A minibinder against the tail tubular protein

Let's begin with the surface our binder covers. It lies along the mostly helical C-terminal stretch of the tail tubular protein, where proline, alanine, leucine and phenylalanine side chains sit among lysines and arginines. The binder is a helical minibinder of 80 residues. Every structure and every effect on binding I describe comes from computation, and none has been measured.

Here is the target: MANQIEICNAALSQLGADSNITSIDPPDGSQYSEQCAAYYPMALRYLLEQFNWSFAQSRYKPPQYVELDRTMYPWSYGYSLPSDCMCVVGLHCTGGQPWQTTLPYEIEYRESENTIFLLTDVKDAVIVYTRYVNNPQMFPGYFTEALVMRLAAYLAGALVKNQTADKYLKYAEDALSKAKTRDAKKSAHQHPKYLAAQLRARFV

And here is the starting binder: SSELEDLYDDLQDFFMEMVDDFEENKSRKKLPEFRRRMRRFARKAASLGNNMTDEEKYALEDYYYLAEAFEVLLEIMAAH

Folding the sequences together gives this model.
């Protein structure tokens, strides 16, 4: 397990920086600390958006719904997403089976409500989603590694203005790929019955 | 868990790695090894015959679902 400053210092170390920063909130007065304060949130949000991480999965039952105009929509109901939603995994009805998260839906920005909605025919929907998590104590080691490498890639682009930045981007993508694989392995219930359908959806 | 169940778990893990490799890099390099692991599972299952436990029968059922998913992956690979 690591804390936020340990992640930042690990990323700086990847670049060969000899700095040991002490804070990013607030920055400690060094340029490295200022850059980590800028890029750490960006790297974290980017990674959380790239995959349905098991440690960040949550469920949300919207308290209200909007009835949709069927002349404009093929769906009956709209639900606002929780404010900490990084991406939607799926939904089921209240009391539904856990593996029935393949019920159909759409994501749409609705101008009238000035927010993103989940549109579906499912009444009493329970939304399964990836939530924002900024608590490094909760990060599995493979996610911490991916975050270190992503932050290093962003810092390389800001601090090292040559072809070295492309190298770190490649390292970040490799770390992300490994992290996805390891997280999928720890997620015990990919039921084989649904793998074919999941593949068709993944590669549409 | 039995040897057959362990073989299935390893086979599914390898399959998911193969899917990730294709999604990210369009790599097909894992296909020969995946086919070899499928054959290894099939040979072990055949050697058990009528002596399978219920847990081993569930692993065999899961193997058939995984084989269906593999056919879909091959279709996807052919389209790309």
């Amino acid at each position: 397990m690591a804390n936020q400053i340990e992640i930042c210092n690990a990323a700086l170390s990847q670049l060969g920086a000899d700095s040991n920063i002490t804070s990013i909130d607030p920055p400690d007065g060094s340029q490295y600390s200022e850059q980590c304060a800028a890029y750490y949130p960006m790297a974290l949000r980017y990674l959380l958006e790239q995959f349905n991480w098991s440690f960040a999965q949550s469920r949300y039952k919207p308290p209200q719904y909007v009835e949709l105009d069927r002349t404009m929509y093929p769906w009956s109901y709209g639900y606002s997403l929780p404010s900490d939603c990084m991406c939607v995994v799926g939904l089921h009805c209240t009391g539904g089976q856990p593996w029935q998260t393949t019920l159909p839906y759409e994501i749409e920005y609705r101008e009238s409500e000035n927010t993103i909605f989940l549109l579906t025919d499912v009444k009493d929907a329970v939304i399964v989603y990836t939530r924002y998590v900024n608590n490094p104590q909760m990060f599995p080691g493979y996610f911490t590694e991916a975050l270190v490498m992503r932050l290093a890639a962003y810092l390389a682009g800001a601090l090292v203005k040559n072809q070295t930045a492309d190298k770190y981007l490649k390292y970040a993508e490799d770390a992300l790929s490994k992290a996805k694989t390891r997280d999928a392995k720890k997620s015990a219930h990919q039921h084989p019955k649904y793998l074919a359908a999941q593949l068709r959806a993944r590669f549409v | 868990s039995s040897e057959l169940e362990d073989l299935y778990d390893d086979l599914q893990d390898f399959f998911m790695e193969m899917v990730d490799d294709f999604e990210e890099n369009k790599s097909r390099k894992k296909l020969p090894e995946f086919r070899r692991r499928m054959r290894r599972f099939a040979r072990k299952a055949a050697s058990l015959g009528n002596n399978m436990t219920d847990e081993e029968k569930y692993a065999l059922e899961d193997y058939y679902y995984l084989a269906e998913a593999f056919e879909v992956l091959l279709e996807i690979m052919a389209a790309h």

At the outset, the binder's first helix lays Y8, Q12, F15, V19 and F22 along a track formed by target P192, L195, L199 and F203, while its D20 and E23 form salt bridges with target R202. Its third helix runs alongside, from D62 on target P192 to I76 on target L199 and F203. We compare each mutant with the working design, meaning the best one so far. Mutations are always in the binder.

1. We start with Y8F, V19P and D62S together, and the mutant is a poorer predicted binder. Y8 and D62 had rested on target P192, and V19 on target L199 and F203. The mutant cannot be placed reliably, so we have no new contacts to inspect. Proline inside helix 1 is a natural suspect, since it breaks backbone hydrogen bonding, but we cannot separate the mutations.

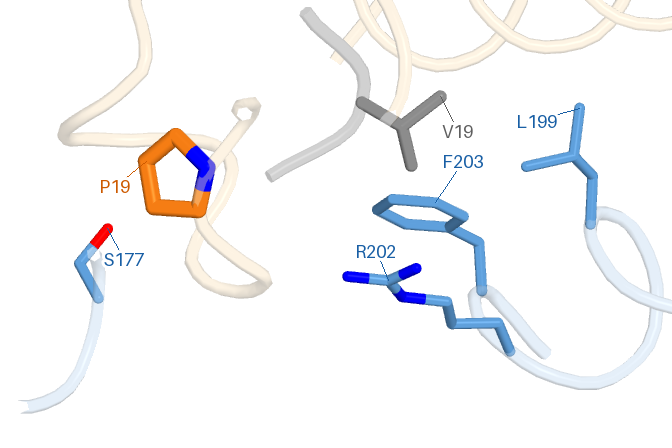
V19P near target L199, R202 and F203, overlaid on the earlier pose, with the old side chain gray, the new one orange and target residues blue. Throughout, dashed lines are the polar contacts of just the one model drawn; the text counts only contacts that most of the models share.

2. Next comes A69R, in helix 3, and the predicted effect is negative. The alanine sits against target L195 and A196, and with arginine no dependable arrangement emerges. Probably a long, charged side chain fits badly where a methyl group meets a nonpolar surface. We keep the starting design.

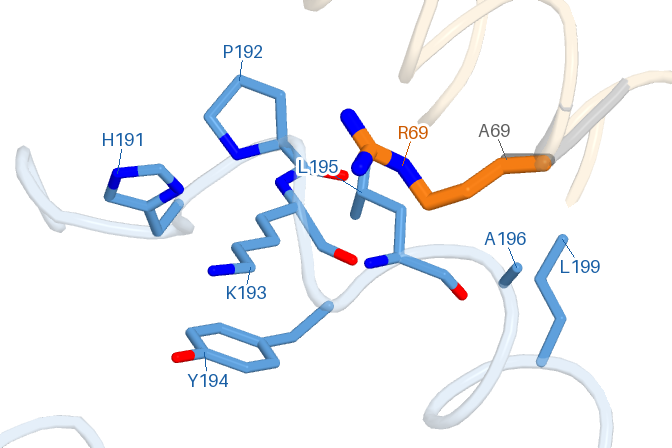
A69R, overlaid on the earlier pose, near target P192, L195, A196 and L199.

3. Q12F, in helix 1, leaves predicted binding about the same. Glutamine touched target L195, whereas phenylalanine also reaches A184, K185 and A188. The binder shifts, bringing its M16 onto target F51, K180 and T181. In exchange, binder Y8 and D62 leave target P192, and binder F15 leaves target L199. The gains and losses seem to cancel, and the working design stays as it is.

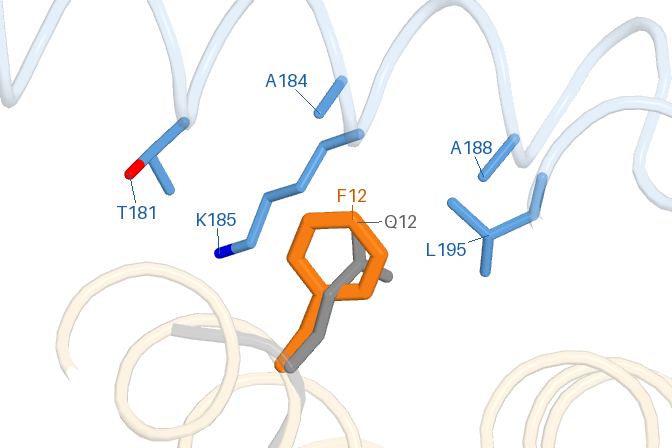
Q12F among target A184, K185, A188 and L195, with the old binder overlaid on the new pose.

4. Now take Q12F with E23K and D62K: this is a far better predicted binder. Again the binder shifts, and F12 spreads over target A184, K185, A188 and L195. In helix 1, K23 trades the glutamate's salt bridge with target R202 for a hydrogen bond to that residue's backbone, and still touches target F203. In helix 3, position 62 goes from resting on target P192 to hydrogen bonding with target H189. Binder Y58 finds the backbone of that histidine, and binder M16 settles on target T181 and A184. Meanwhile binder Y8, D20 and I76 let go of target P192, R202 and L199, respectively. Since Q12F alone was neutral, the gain appears to need one or both lysines, perhaps in concert with the ring. This becomes the working design.

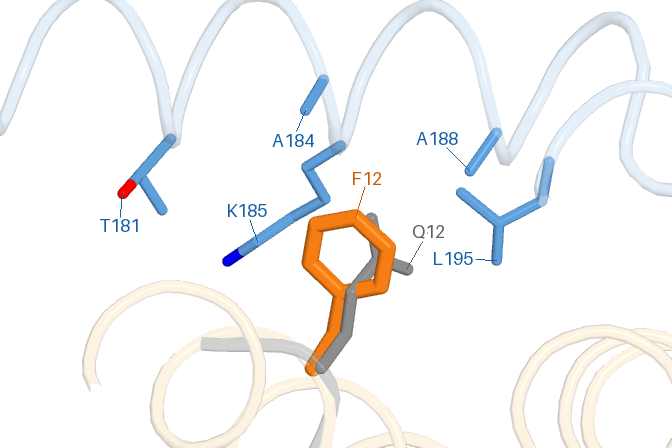
Q12F beside target T181, A184, K185, A188 and L195, with the old binder superimposed on the new pose.

5. Y65F is predicted to diminish binding sharply. This helix 3 tyrosine lies against target P192 and K193, and with phenylalanine the binder has no trustworthy placement. All we have removed is a hydroxyl, which suggests that it matters, although the contacts show no hydrogen bond to the target that would explain why. The tyrosine stays.

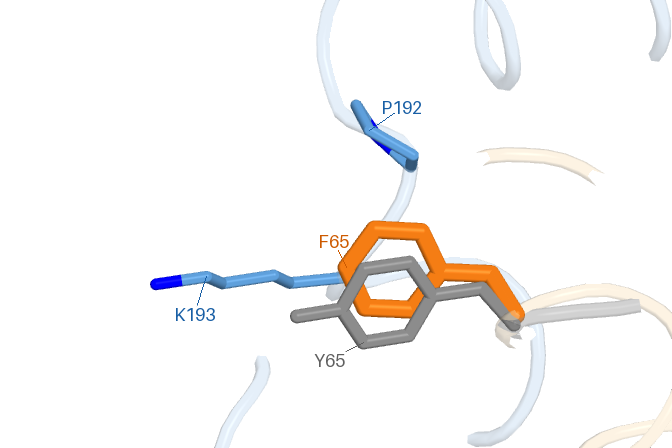
Y65F, superimposed on the earlier pose, beside target P192 and K193.

6. Pair Y58M with Y65F, and the predicted effect is strongly negative. Y58, also in helix 3, had bonded to the backbone of target H189 and leaned on H189 and P192, close to where binder Y65 sits. Methionine has neither the ring nor the hydroxyl, and again the complex is too uncertain to read. Because Y65F is so costly alone, we cannot say what Y58M adds. Neither is kept.

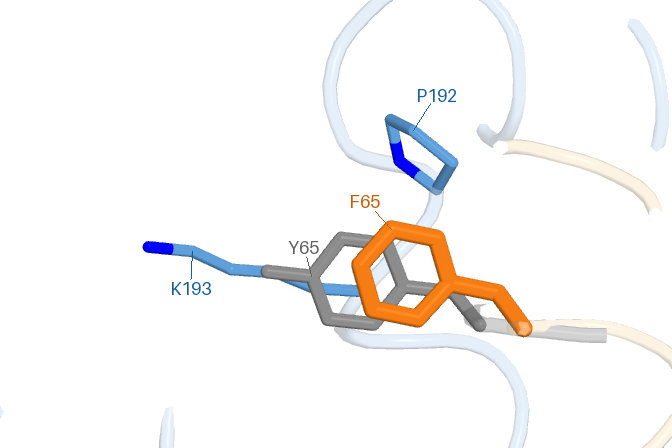
Y65F with target P192 and K193.

7. With L73R we get a much poorer predicted binder. The leucine, in helix 3, touches target F203, and the arginine mutant finds no convincing position. Binder V19, F22 and I76 gather around that same ring, so the likely trouble is a charge pushed into a hydrophobic cluster. We keep the leucine.

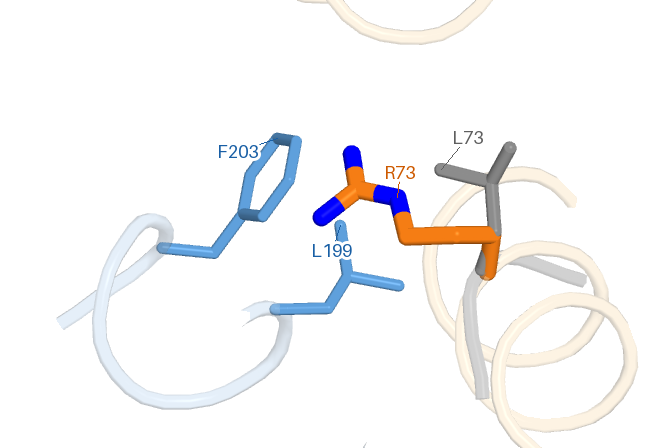
L73R near target L199 and F203, laid over the earlier pose.

8. Next door, V72K is predicted to boost binding. Valine touched target L199 and R200, and so does lysine, while binder E75 loses its salt bridge with R200. Lysine's hydrocarbon stem can plausibly do the packing with its charged tip out in water, but the contacts do not explain the gain. We carry V72K forward.

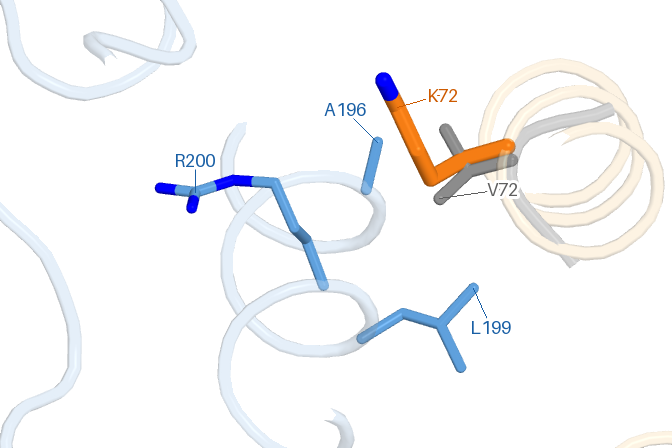
V72K beside target A196, L199 and R200.

9. For M38Q in helix 2 and Y64K in helix 3, made together, the predicted effect is positive. Neither position holds a lasting contact with the target, before or after, so the interface offers no explanation. Both become more polar, which might suit the binder's own fold or surface, and we cannot credit either separately. Both join the working design.

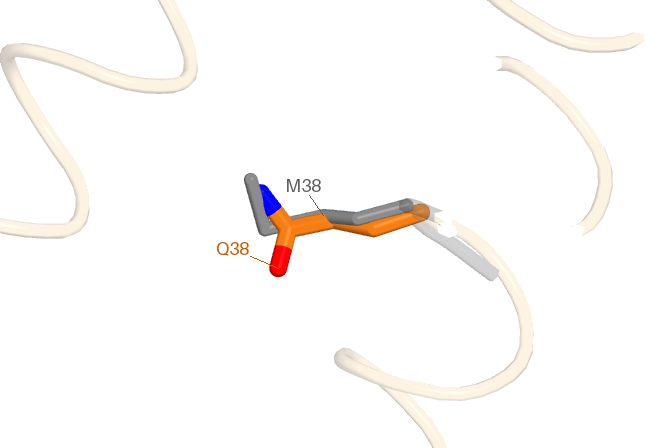
M38Q, with no target residue near enough to be drawn.

10. A69N, K72V and L73F, all in helix 3, give a far poorer predicted binder. N69 keeps alanine's contacts with target L195 and A196, reaches L199, and hydrogen bonds to the backbones of P192 and A196. V72 touches target R200, where the lysine in the working design rests on L199, and F73 stays on target F203. Binder D9 and D20 gain salt bridges with target K185 and R202, but binder Y58 and K62 lose their hydrogen bonds to target H189. Perhaps the extra bulk at 69 and 73 moves the helix off that histidine, though we have also undone a helpful mutation. None of these is retained.

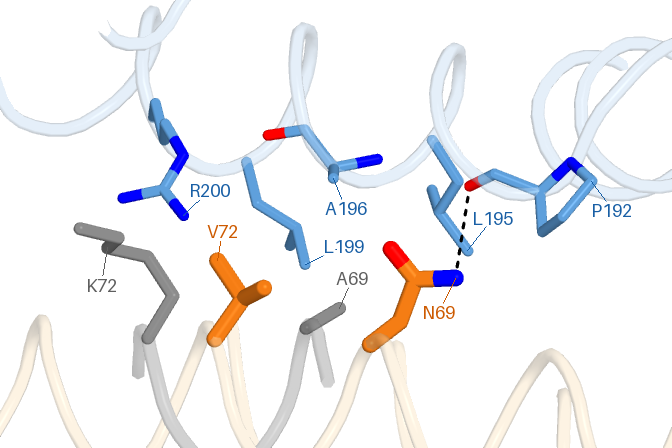
A69N and K72V facing target P192, L195, A196, L199 and R200.

11. K62D restores the starting residue, and it is predicted to diminish binding. Lysine hydrogen bonded to target H189 and lay against P192, while the shorter aspartate only grazes H189. Binder Y58 also loses the histidine, and binder A69 leaves target A196. A new salt bridge from binder D9 to target K185 evidently does not compensate. Here position 62 is tested alone, and I infer that lysine's reach helps seat this end of helix 3. K62 stays.

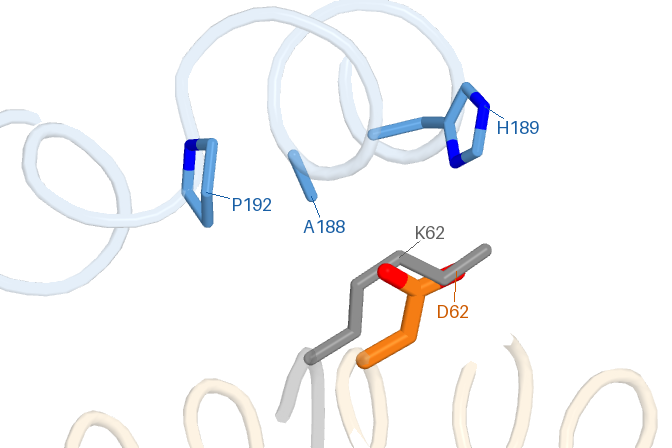
K62D near target A188, H189 and P192.

12. Back in helix 1, D9N with F12L has a large negative predicted effect. D9 hardly met target K185, and N9 now rests on H189. Leucine keeps target A188 and L195 and adds H189, but gives up A184 and K185. As the binder shifts, its D13 swaps a salt bridge with target K185 for a hydrogen bond to H189, its F15 leaves target L199, and its M16 leaves target F51. The broad ring may hold this helix in register, although D9N could share the blame. We discard both.

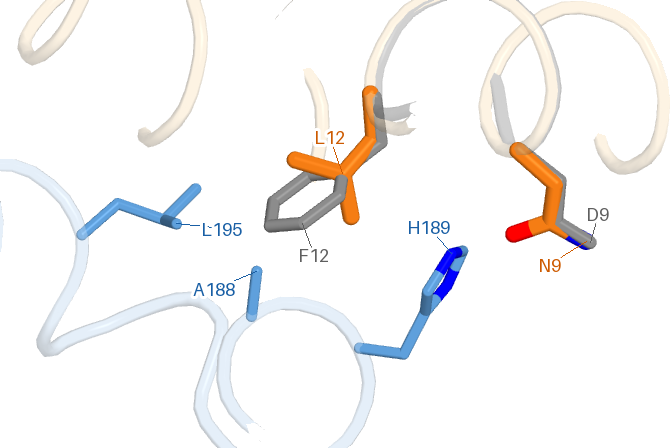
F12L and D9N near target A188, H189 and L195, with the old binder laid over the new pose.

13. For F22Y, the predicted effect is essentially neutral. Either ring, projecting from helix 1, lies against target F203, so the added hydroxyl seems to be accommodated without contributing. The working design keeps phenylalanine.

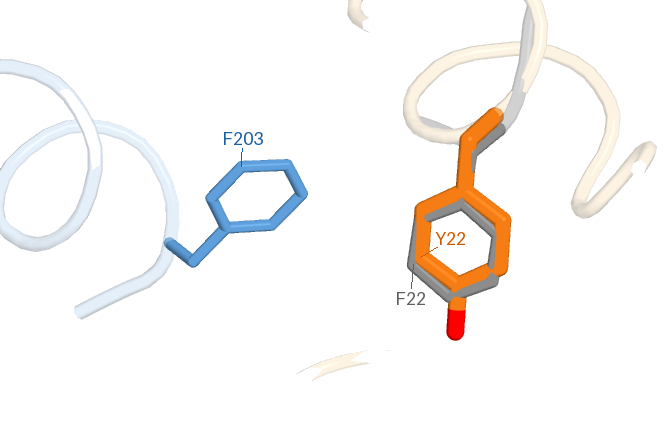
F22Y beside target F203.

14. Y58W gives about as good a predicted binder as the working design. Tryptophan preserves tyrosine's packing and backbone hydrogen bond at target H189, bonds further with that histidine, and touches target P192, which binder K62 now leaves. It appears that either aromatic hydrogen bond donor can do this job. We stay with tyrosine.

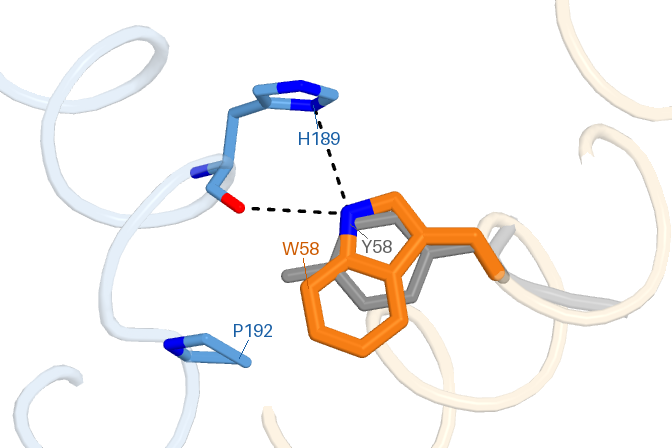
Y58W with target H189 and P192.

15. M16S and E68W together are predicted to diminish binding greatly. M16, in helix 1, had stretched across target F51, K180, T181 and A184, and E68, in helix 3, had touched target A196. The mutant has no reliable docked arrangement. Serine is probably too short and polar to replace methionine, and tryptophan may crowd the interface, so either could be responsible. We adopt neither.

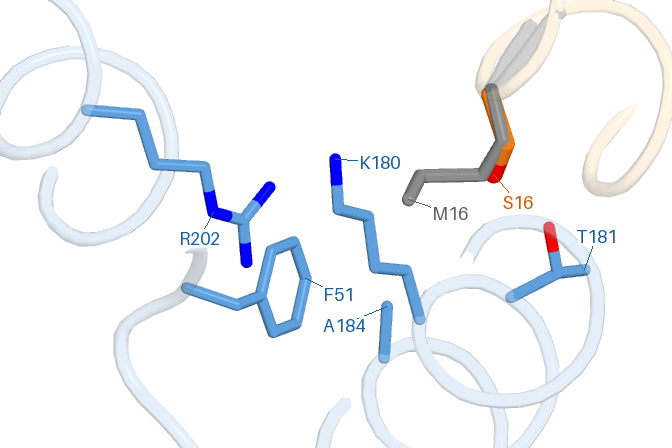
M16S, overlaid on the earlier pose, near target F51, K180, T181 and A184.

16. I76V, toward the end of helix 3, makes a much poorer predicted binder. Valine still touches target F203, but over in helix 1, binder F15 and V19 lose target L199, and binder F22 loses F203. Binder D20 regains its salt bridge with target R202, and binder Y58 picks up target P192. My reading is that isoleucine's extra carbon supports the hydrophobic cluster shared by the two helices. Isoleucine stays.

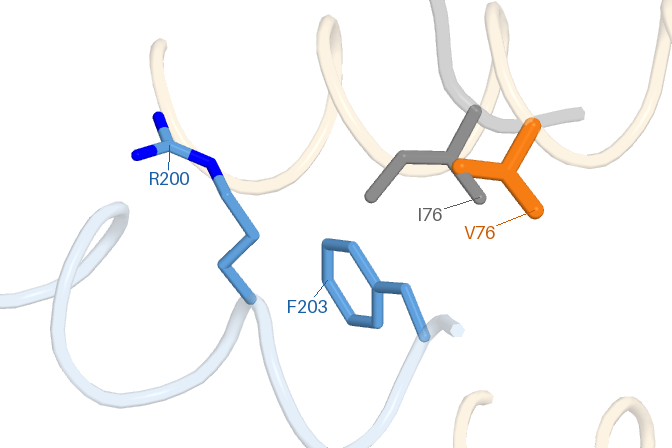
I76V beside target R200 and F203.

The best design, then, is mutant 9, which carries Q12F, E23K, M38Q, D62K, Y64K and V72K. It is a far better predicted binder than the start, and its interface is modelled with confidence.

Here is its sequence: SSELEDLYDDLFDFFMEMVDDFKENKSRKKLPEFRRRQRRFARKAASLGNNMTDEEKYALEKYKYLAEAFEKLLEIMAAH

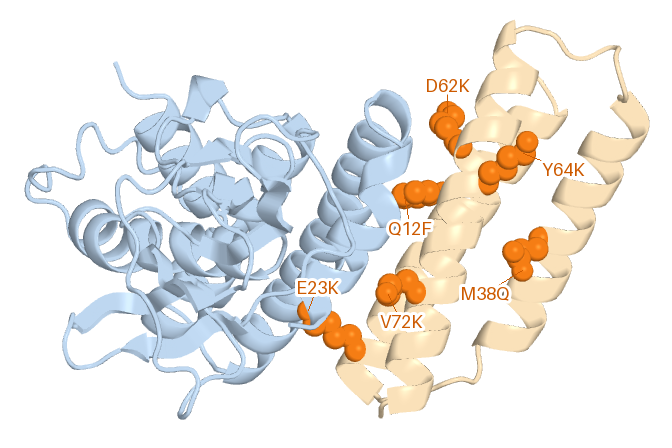
The whole final complex, with the target pale blue, the binder pale orange and side chains that differ from the start as orange spheres.

So what does this target want? The predictions favor a long hydrophobic face. At one end, binder F12 lays a broad ring across target A184, K185, A188 and L195, and the long, nonpolar M16 reaches target F51. In the middle, a small residue at binder 69 fits against target L195 and A196. At the other end, binder F15, V19, F22, L73 and I76 surround target L199 and F203, with tyrosine tolerated at 22 and lysine preferred to valine at 72.

Around target H189 and P192, the predictions favor side chains that can both pack and donate a hydrogen bond: tyrosine or tryptophan at binder 58 and lysine at 62. They also favor keeping tyrosine at 65. They argue against arginine at 69 or 73, aspartate at 62, phenylalanine at 65 and valine at 76, and, less certainly, against proline at 19 or smaller residues at 12 and 16. Finally, in these models an extra salt bridge does not make up for losing the hold on target H189 or loosening the hydrophobic cluster.